# Binder positions against a DUF2267 domain: a step-by-step mutation walkthrough

Target (DUF2267 domain-containing protein from Actinomycetes): MKYDEFMTKVGGRADVSLETADALTAATLQTLAERISGGEATQLAKYLPEELRPHLTGAEELAQRFDSQAFVRRVAERAGTEPERAATGIRAVFATLREETPREELKDVLTQLPKDYSSLVGAKP

Starting binder (63-residue minibinder): NPPPTEEDYEAAREVFRQFRELRRRFRERGASPEDGRAAFRASVREVRGLGFTDRQMAALLAE

Co-folded model of the target and the binder:
């Protein structure tokens, strides 16, 4: 998938400007990289447009454990938006990832997320 | 404001064509991914300045 195509899908799903879609995508991926193992982040990055890959593969850090409310808060802070918009953006990013990522690869990522993330990532397959 | 003219559409398409060409050259020459994101933001700002909504821009990018 091309970078601009990814942005138009996120923007349409979240009903935000294309610039805000880019900011929410970056913030979501950067926050996800903190929450999942570096191995899973690296695998997921292979299915992203090249412009977005560094958000998942930037710092090689150990996975941090935090709940979905903290995930939303971190995304909101990174993107400079309100928590409600951040949550909508997170859902839009995961919906776009689900469309473009093989089911089994995304499943490996989602199994690292606790049940309270369901409202952000949708039902597990 | 009046709706975009045919000339405005041609200008907007040219902006996005140049962005996609620049994106391709960035990948070939090893430019940073942030340069690609910055170029996208600049292209969107320029086309918005021509009077296009984000929905209209999404449609142009889908061409």

Structures and binding changes alike come from a computational model that judges predicted interfaces; nothing here was measured.

The site on the target is mostly helical. Y3, D4, E5, M7 and T8 lie on one stretch, L18, E19, D22 and A26 on another, and E50, E51, P54 and H55 on a third, with S17 in a loop. So there is a greasy patch (Y3, M7, L18) with many acids around it. The binder has three helices. In the starting model, F40 on helix 2 sits on the greasy patch, and several arginines face the acids.

Below, "the template" is the best design so far, and each step is compared with it.

## 1. D8Q/G36S/D54E

The template here was the starting design. D8 (helix 1) had no steady contact with the target. G36 (helix 2) only grazed the target's Y3 and E51. D54 (helix 3) packed against S17, and its side chain hydrogen-bonded to the backbone of L18, though it sat near the like-charged E19.

Predicted affinity after D8Q/G36S/D54E stands above that of the template, so all three mutations were carried forward. S36 now packed against E51 and hydrogen-bonded to it, while E54 kept every contact of D54. Q8 still touched nothing, and R37 lost its packing on H55. Serine probably helped by offering a polar group where glycine has no side chain, but the three shares can't be separated.

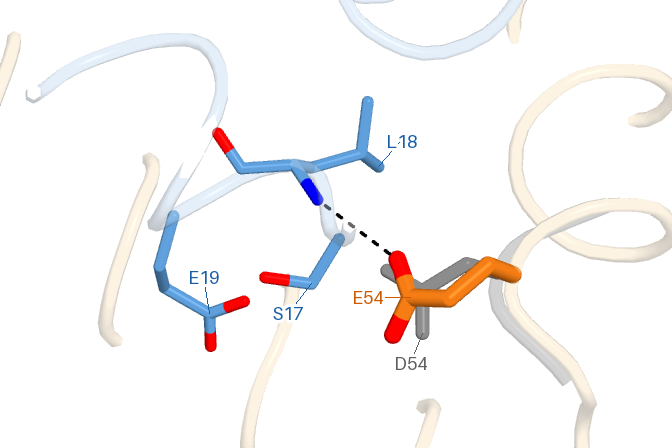
Close-up of D54E near target residues S17, L18 and E19, with the old side chain in gray, the new one in orange and the target in blue. These views use one predicted model apiece and draw its polar contacts as dashes; the description keeps to bonds found in a majority of the models.

## 2. F40I

F40, in the middle of helix 2, packed on the target's Y3, D4, M7 and L18.

The short version for F40I: likely much worse binding. The template stayed as it was. The model didn't settle on a pose it could trust, so there are no new contacts to read. A plausible reason is that isoleucine is smaller and has no aromatic ring to cover that patch.

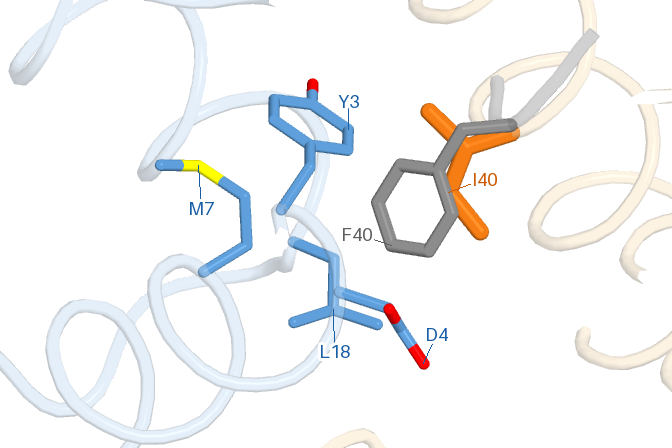
Close-up of F40I with target residues Y3, D4, M7 and L18.

## 3. F26N/A58S/A62L

F26 (helix 1) and A62 (helix 3) had no steady contact with the target. A58 (helix 3) packed on T8.

Regarding the target, the F26N/A58S/A62L variant was predicted to be a better binder than the template, and it became the new one. L62 now packed on E5 and T8, S58 held on to T8, and N26 still touched nothing. Elsewhere, F19 packed on Y3, while S36 lost its hydrogen bond to E51. The larger side chain at 62 likely covers more of the target, though no variant here tests it alone.

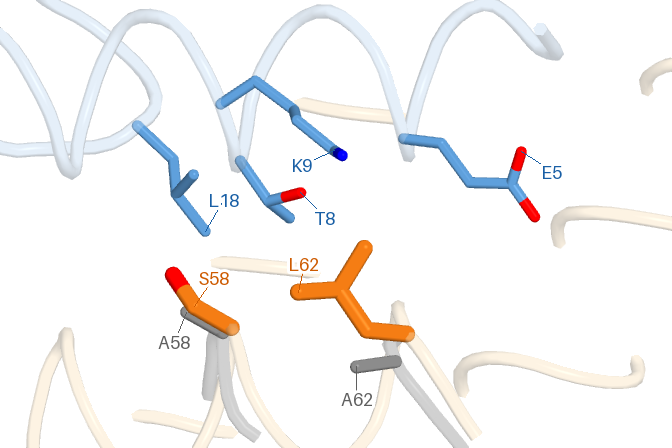
Close-up of A58S and A62L with target residues E5, T8, K9 and L18.

## 4. R23H/R27K/E54T

Two of these are on helix 1: R23 packed on E51 and formed a salt bridge with it, and R27 did the same with E50. On helix 3, E54 packed on S17 and hydrogen-bonded to the backbone of L18, close to E19.

There is reason to expect that R23H/R27K/E54T makes binding to the target much weaker, so the template was kept. H23 still packed on and hydrogen-bonded to E51, and K27 still packed on E50, but both salt bridges were gone. T54 packed on L18 without the hydrogen bond, and F19 lost Y3. Weaker charge pairing with an acidic surface is a likely factor, but the mutations came as a set.

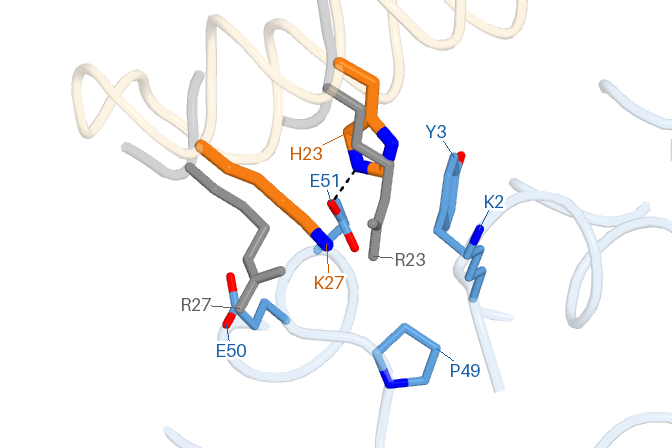
Close-up of R23H and R27K with target residues K2, Y3, P49, E50 and E51.

## 5. L61N

L61, near the end of helix 3, packed on the target's D4 and T8.

With L61N, predicted binding comes out far weaker than for the template, which stayed in place. N61 packed on T8 and gained a hydrogen bond to it, but no longer reached D4. The new bond probably doesn't repay the loss of a greasy side chain.

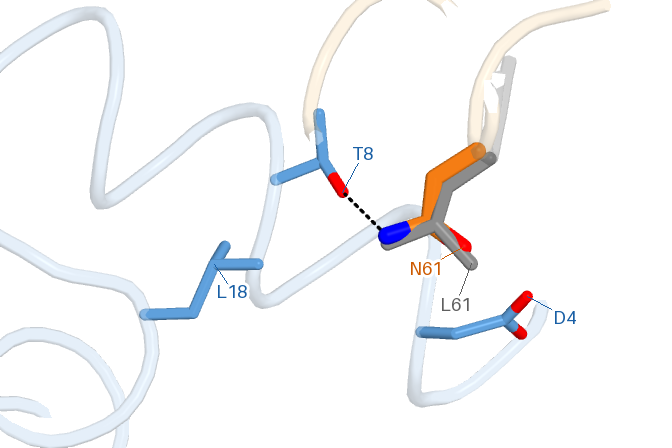
Close-up of L61N with target residues D4, T8 and L18.

## 6. E46R

E46 is on helix 2 and had no steady contact with the target.

The interaction made by the E46R variant is predicted to keep the strength of the template, about the same either way, and the mutation was not carried forward. R46 had no steady contact either. That fits the result: even a full charge swap seems to matter little here.

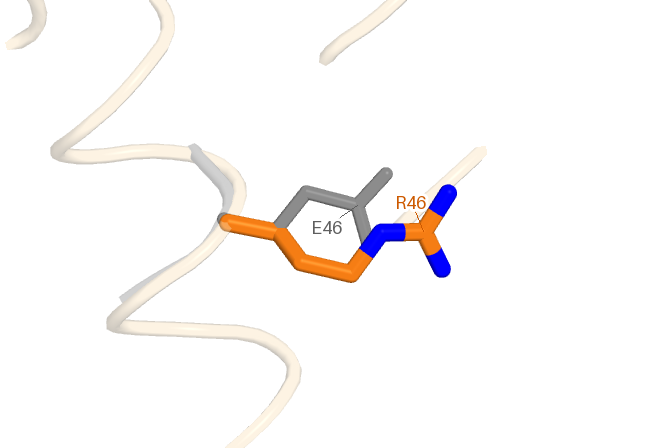
Close-up of E46R, with no target residue close enough to be drawn.

## 7. F40L/V44M/L61V

F40 packed on Y3, D4, M7 and L18. V44, one helix turn further along, packed on L18, and L61 on helix 3 packed on D4 and T8.

Predicted affinity after F40L/V44M/L61V stands well below that of the template, which was unchanged. No reliable pose came out, so the new contacts are unknown. Leucine, like isoleucine, lacks the ring of F40, which may be part of the problem, but the three can't be told apart.

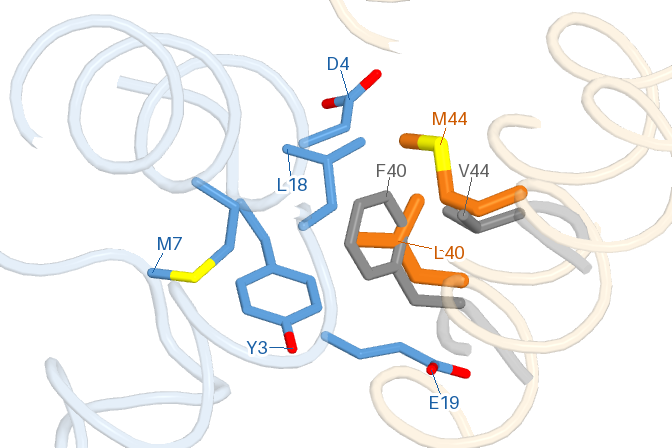
Close-up of F40L and V44M with target residues Y3, D4, M7, L18 and E19.

## 8. F19M

F19, on helix 1, packed on the target's Y3 and D4.

The short version for F19M: likely much better binding. This became the new template. Oddly, M19 did less than F19 had, only grazing D4. R23 gained a salt bridge with D4 as R20 lost its own, and R23 and S36 no longer packed on E51. The contacts don't explain a gain this large.

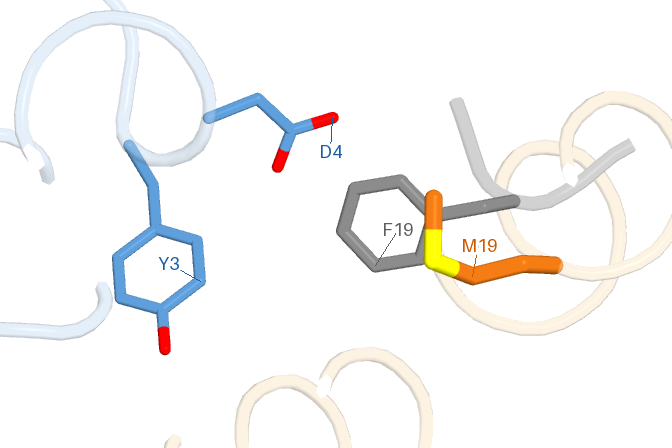
Close-up of F19M with target residues Y3 and D4.

## 9. F40I/R45E/E54Y

F40 still packed on Y3, D4, M7 and L18. R45 (helix 2) grazed E19, and E54 had its packing on S17 and its bond to the backbone of L18.

Regarding the target, the F40I/R45E/E54Y variant was predicted to be a much worse binder than the template, which stayed. I40 kept Y3 and D4 but lost M7 and L18. E45 packed on L18. Y54 packed on T8, G11, G12 and L18, and its side chain hydrogen-bonded to the backbone of V16. M19 now packed on D4, R41 packed on L18, and R37 bonded to the backbone of E51. On the other side of the ledger, R48 lost its salt bridge with E19, S58 lost T8 and L62 lost E5. The smaller side chain at 40 probably left part of the greasy patch uncovered, though the other two mutations may have contributed.

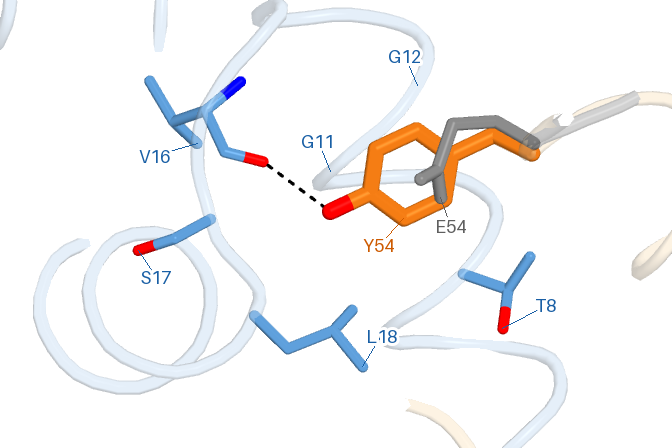
Close-up of E54Y with target residues T8, G11, G12, V16, S17 and L18, the old binder laid onto the new pose.

## 10. F40V/L61I/L62F

F40 had its usual four partners, Y3, D4, M7 and L18. On helix 3, L61 packed on T8, and L62 on E5 and T8.

There is reason to expect that F40V/L61I/L62F makes binding to the target much weaker, and the template was retained. Again the model gave no dependable pose. Valine is smaller still than isoleucine, so lost coverage at 40 is a fair guess, but not an isolated one.

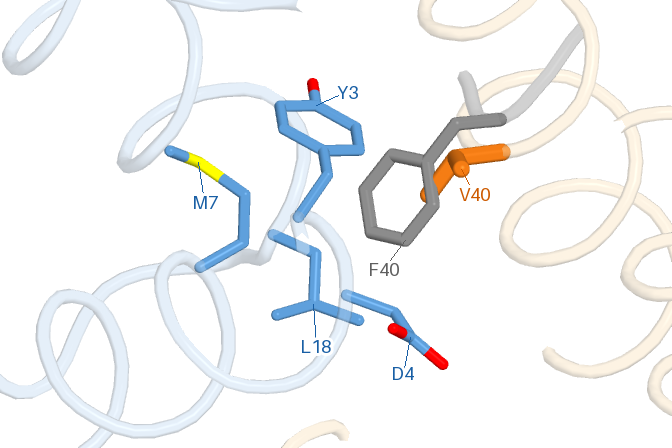
Close-up of F40V with target residues Y3, D4, M7 and L18.

## 11. L61W

L61 packed on the target's T8.

With L61W, predicted binding comes out far weaker than for the template, which didn't change. W61 packed on D4 and L18 and hydrogen-bonded to T8, and S36 packed on E51. On paper that is a richer set of contacts, so they don't explain the drop. Tryptophan may simply be too bulky for this spot.

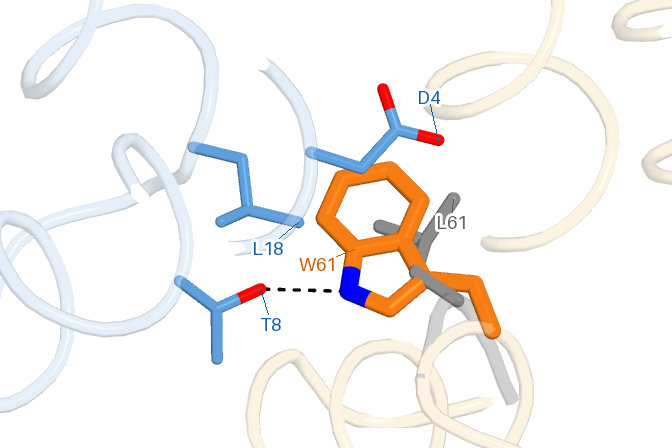
Close-up of L61W with target residues D4, T8 and L18.

## 12. R24D/E54D/L62A

R24 (helix 1) had no steady contact. E54 packed on S17 and bonded to the backbone of L18, near E19. L62 packed on E5 and T8.

The interaction made by the R24D/E54D/L62A variant is predicted to lose much of its strength against the template, which was kept. D54 held the old contacts and also packed on L18, and D24 touched nothing. A62 had no steady contact, so the clearest visible loss is the leucine's coverage of E5 and T8. That is an inference from a set of three.

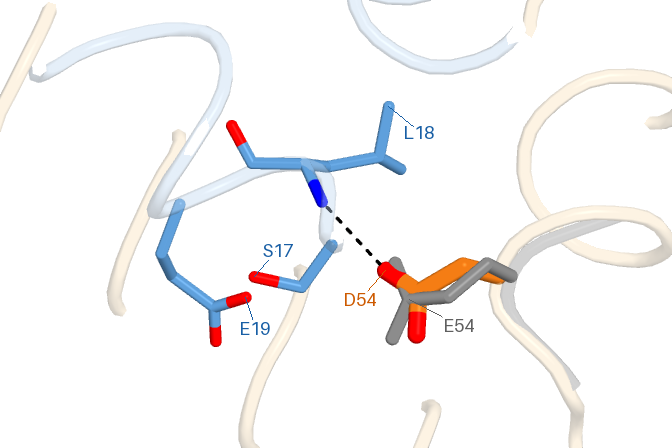
Close-up of E54D with target residues S17, L18 and E19.

## 13. F40P

F40 packed on Y3, D4, M7 and L18, from the middle of helix 2.

Predicted affinity after F40P stands far below that of the template, which remained. No trustworthy pose was found. Proline tends to disrupt a helix when placed inside one, and it also removes the aromatic ring, so the outcome is unsurprising.

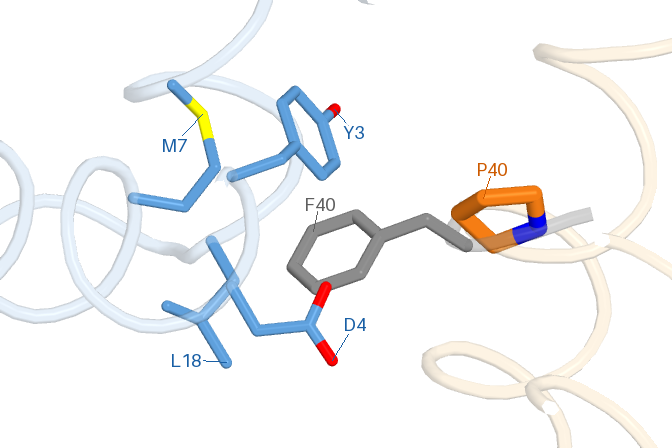
Close-up of F40P with target residues Y3, D4, M7 and L18, the variant laid onto the earlier design's pose.

## 14. R37K

R37 (helix 2) packed on Y3, E51 and H55 and formed a salt bridge with D22.

The short version for R37K: likely much worse binding. The template stayed. K37 kept Y3, E51 and the salt bridge, and hydrogen-bonded to H55. R20 regained its salt bridge with D4, and S36 packed on and bonded to E51. But R41 lost both its packing on E19 and its salt bridge with D22. That loss may contribute, yet the contacts as a whole don't account for so large a drop.

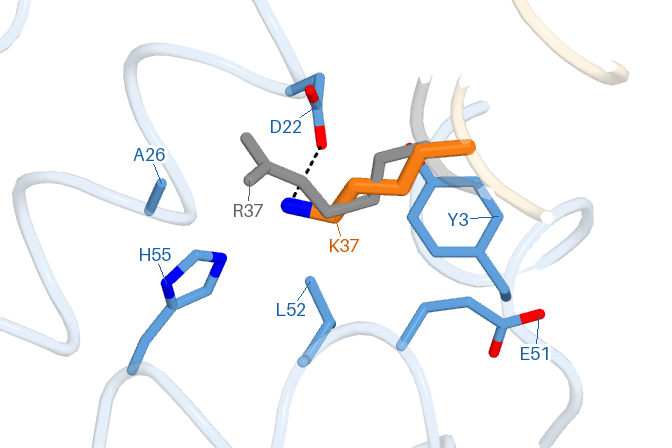
Close-up of R37K with target residues Y3, D22, A26, E51, L52 and H55.

## 15. R37Y/V44A/E54D

R37 had the contacts just described, V44 packed on L18 and E19, and E54 packed on S17 and bonded to the backbone of L18.

Regarding the target, the R37Y/V44A/E54D variant was predicted to be a much worse binder than the template, which was left alone. The pose was too uncertain to read contacts from. Tyrosine carries no positive charge to pair with D22, which probably hurts, but the other two mutations can't be ruled out.

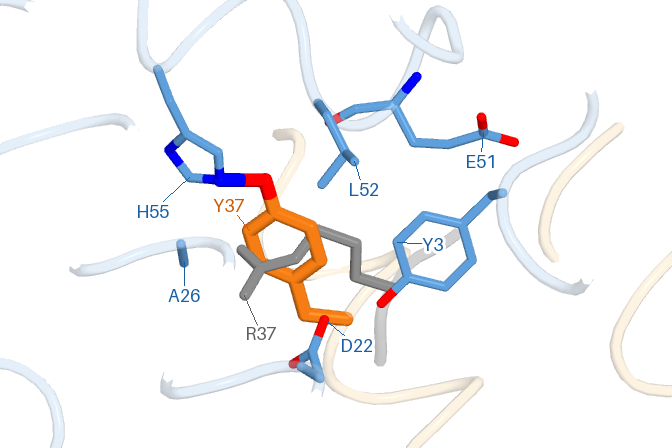
Close-up of R37Y with target residues Y3, D22, A26, E51, L52 and H55.

## 16. S36N/F40W/L62Q

S36 grazed E51, F40 packed on Y3, D4, M7 and L18, and L62 packed on E5 and T8.

There is reason to expect that S36N/F40W/L62Q makes binding to the target weaker, so the template stood. W40 packed on Y3, M7, L18 and D22 and hydrogen-bonded to D4. N36 packed on E51, and R27 gained a salt bridge with E51. Q62 bonded to T8 but no longer packed on E5, and R41 lost E19. Swapping a greasy side chain for a polar one at 62 may be part of the cost; the set doesn't say how much.

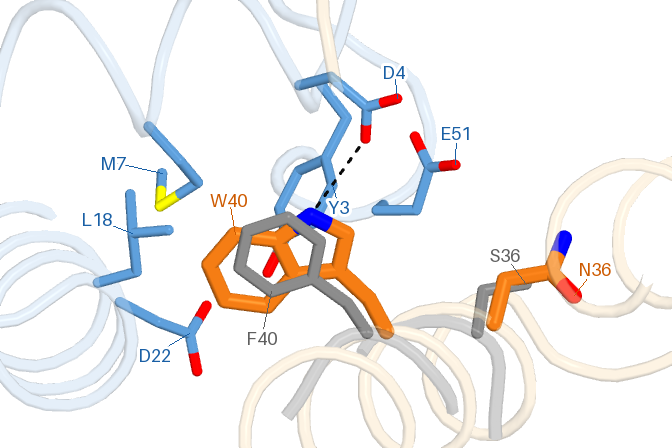
Close-up of F40W and S36N with target residues Y3, D4, M7, L18, D22 and E51.

## The best design

The best design overall was the one from step 8, carrying D8Q, F19M, F26N, G36S, D54E, A58S and A62L. It is predicted to bind far better than the starting design, and the model is confident in its interface.

Final binder: NPPPTEEQYEAAREVFRQMRELRRRNRERGASPEDSRAAFRASVREVRGLGFTERQMSALLLE

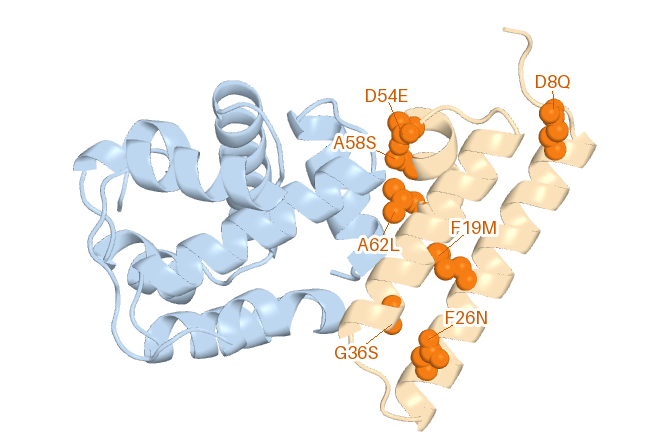
The whole final complex, target in pale blue and binder in pale orange, with the side chains that differ from the start shown as orange spheres.

## What this target wants from a binder

The predictions favor phenylalanine at 40, over the target's Y3, D4, M7 and L18. Isoleucine and proline each failed there alone, and leucine, valine and tryptophan did no better within sets. Leucine at 61 looks nearly as strict: asparagine and tryptophan were each much worse alone. Leucine at 62 and valine at 44 also look worth keeping, though they were only changed alongside other positions.

Around that core, the acids favor positive charge. R37 faces D22, and even lysine was much worse there. R23 pairs with D4 and E51, R41 with D22, and R48 with E19. R23 and R27 were changed only together with E54, so their separate worth is open. Position 54 is the exception to the charge rule: glutamate sits near E19, yet it bonds to the backbone of L18, and no set that replaced it came out ahead.

Methionine at 19 is favored over phenylalanine, for reasons the contacts don't show. Position 46, away from the target, seems free to vary. What to avoid, on these predictions, is shrinking or breaking the helix at 40, putting polar or oversized side chains at 61, and giving up the arginine at 37.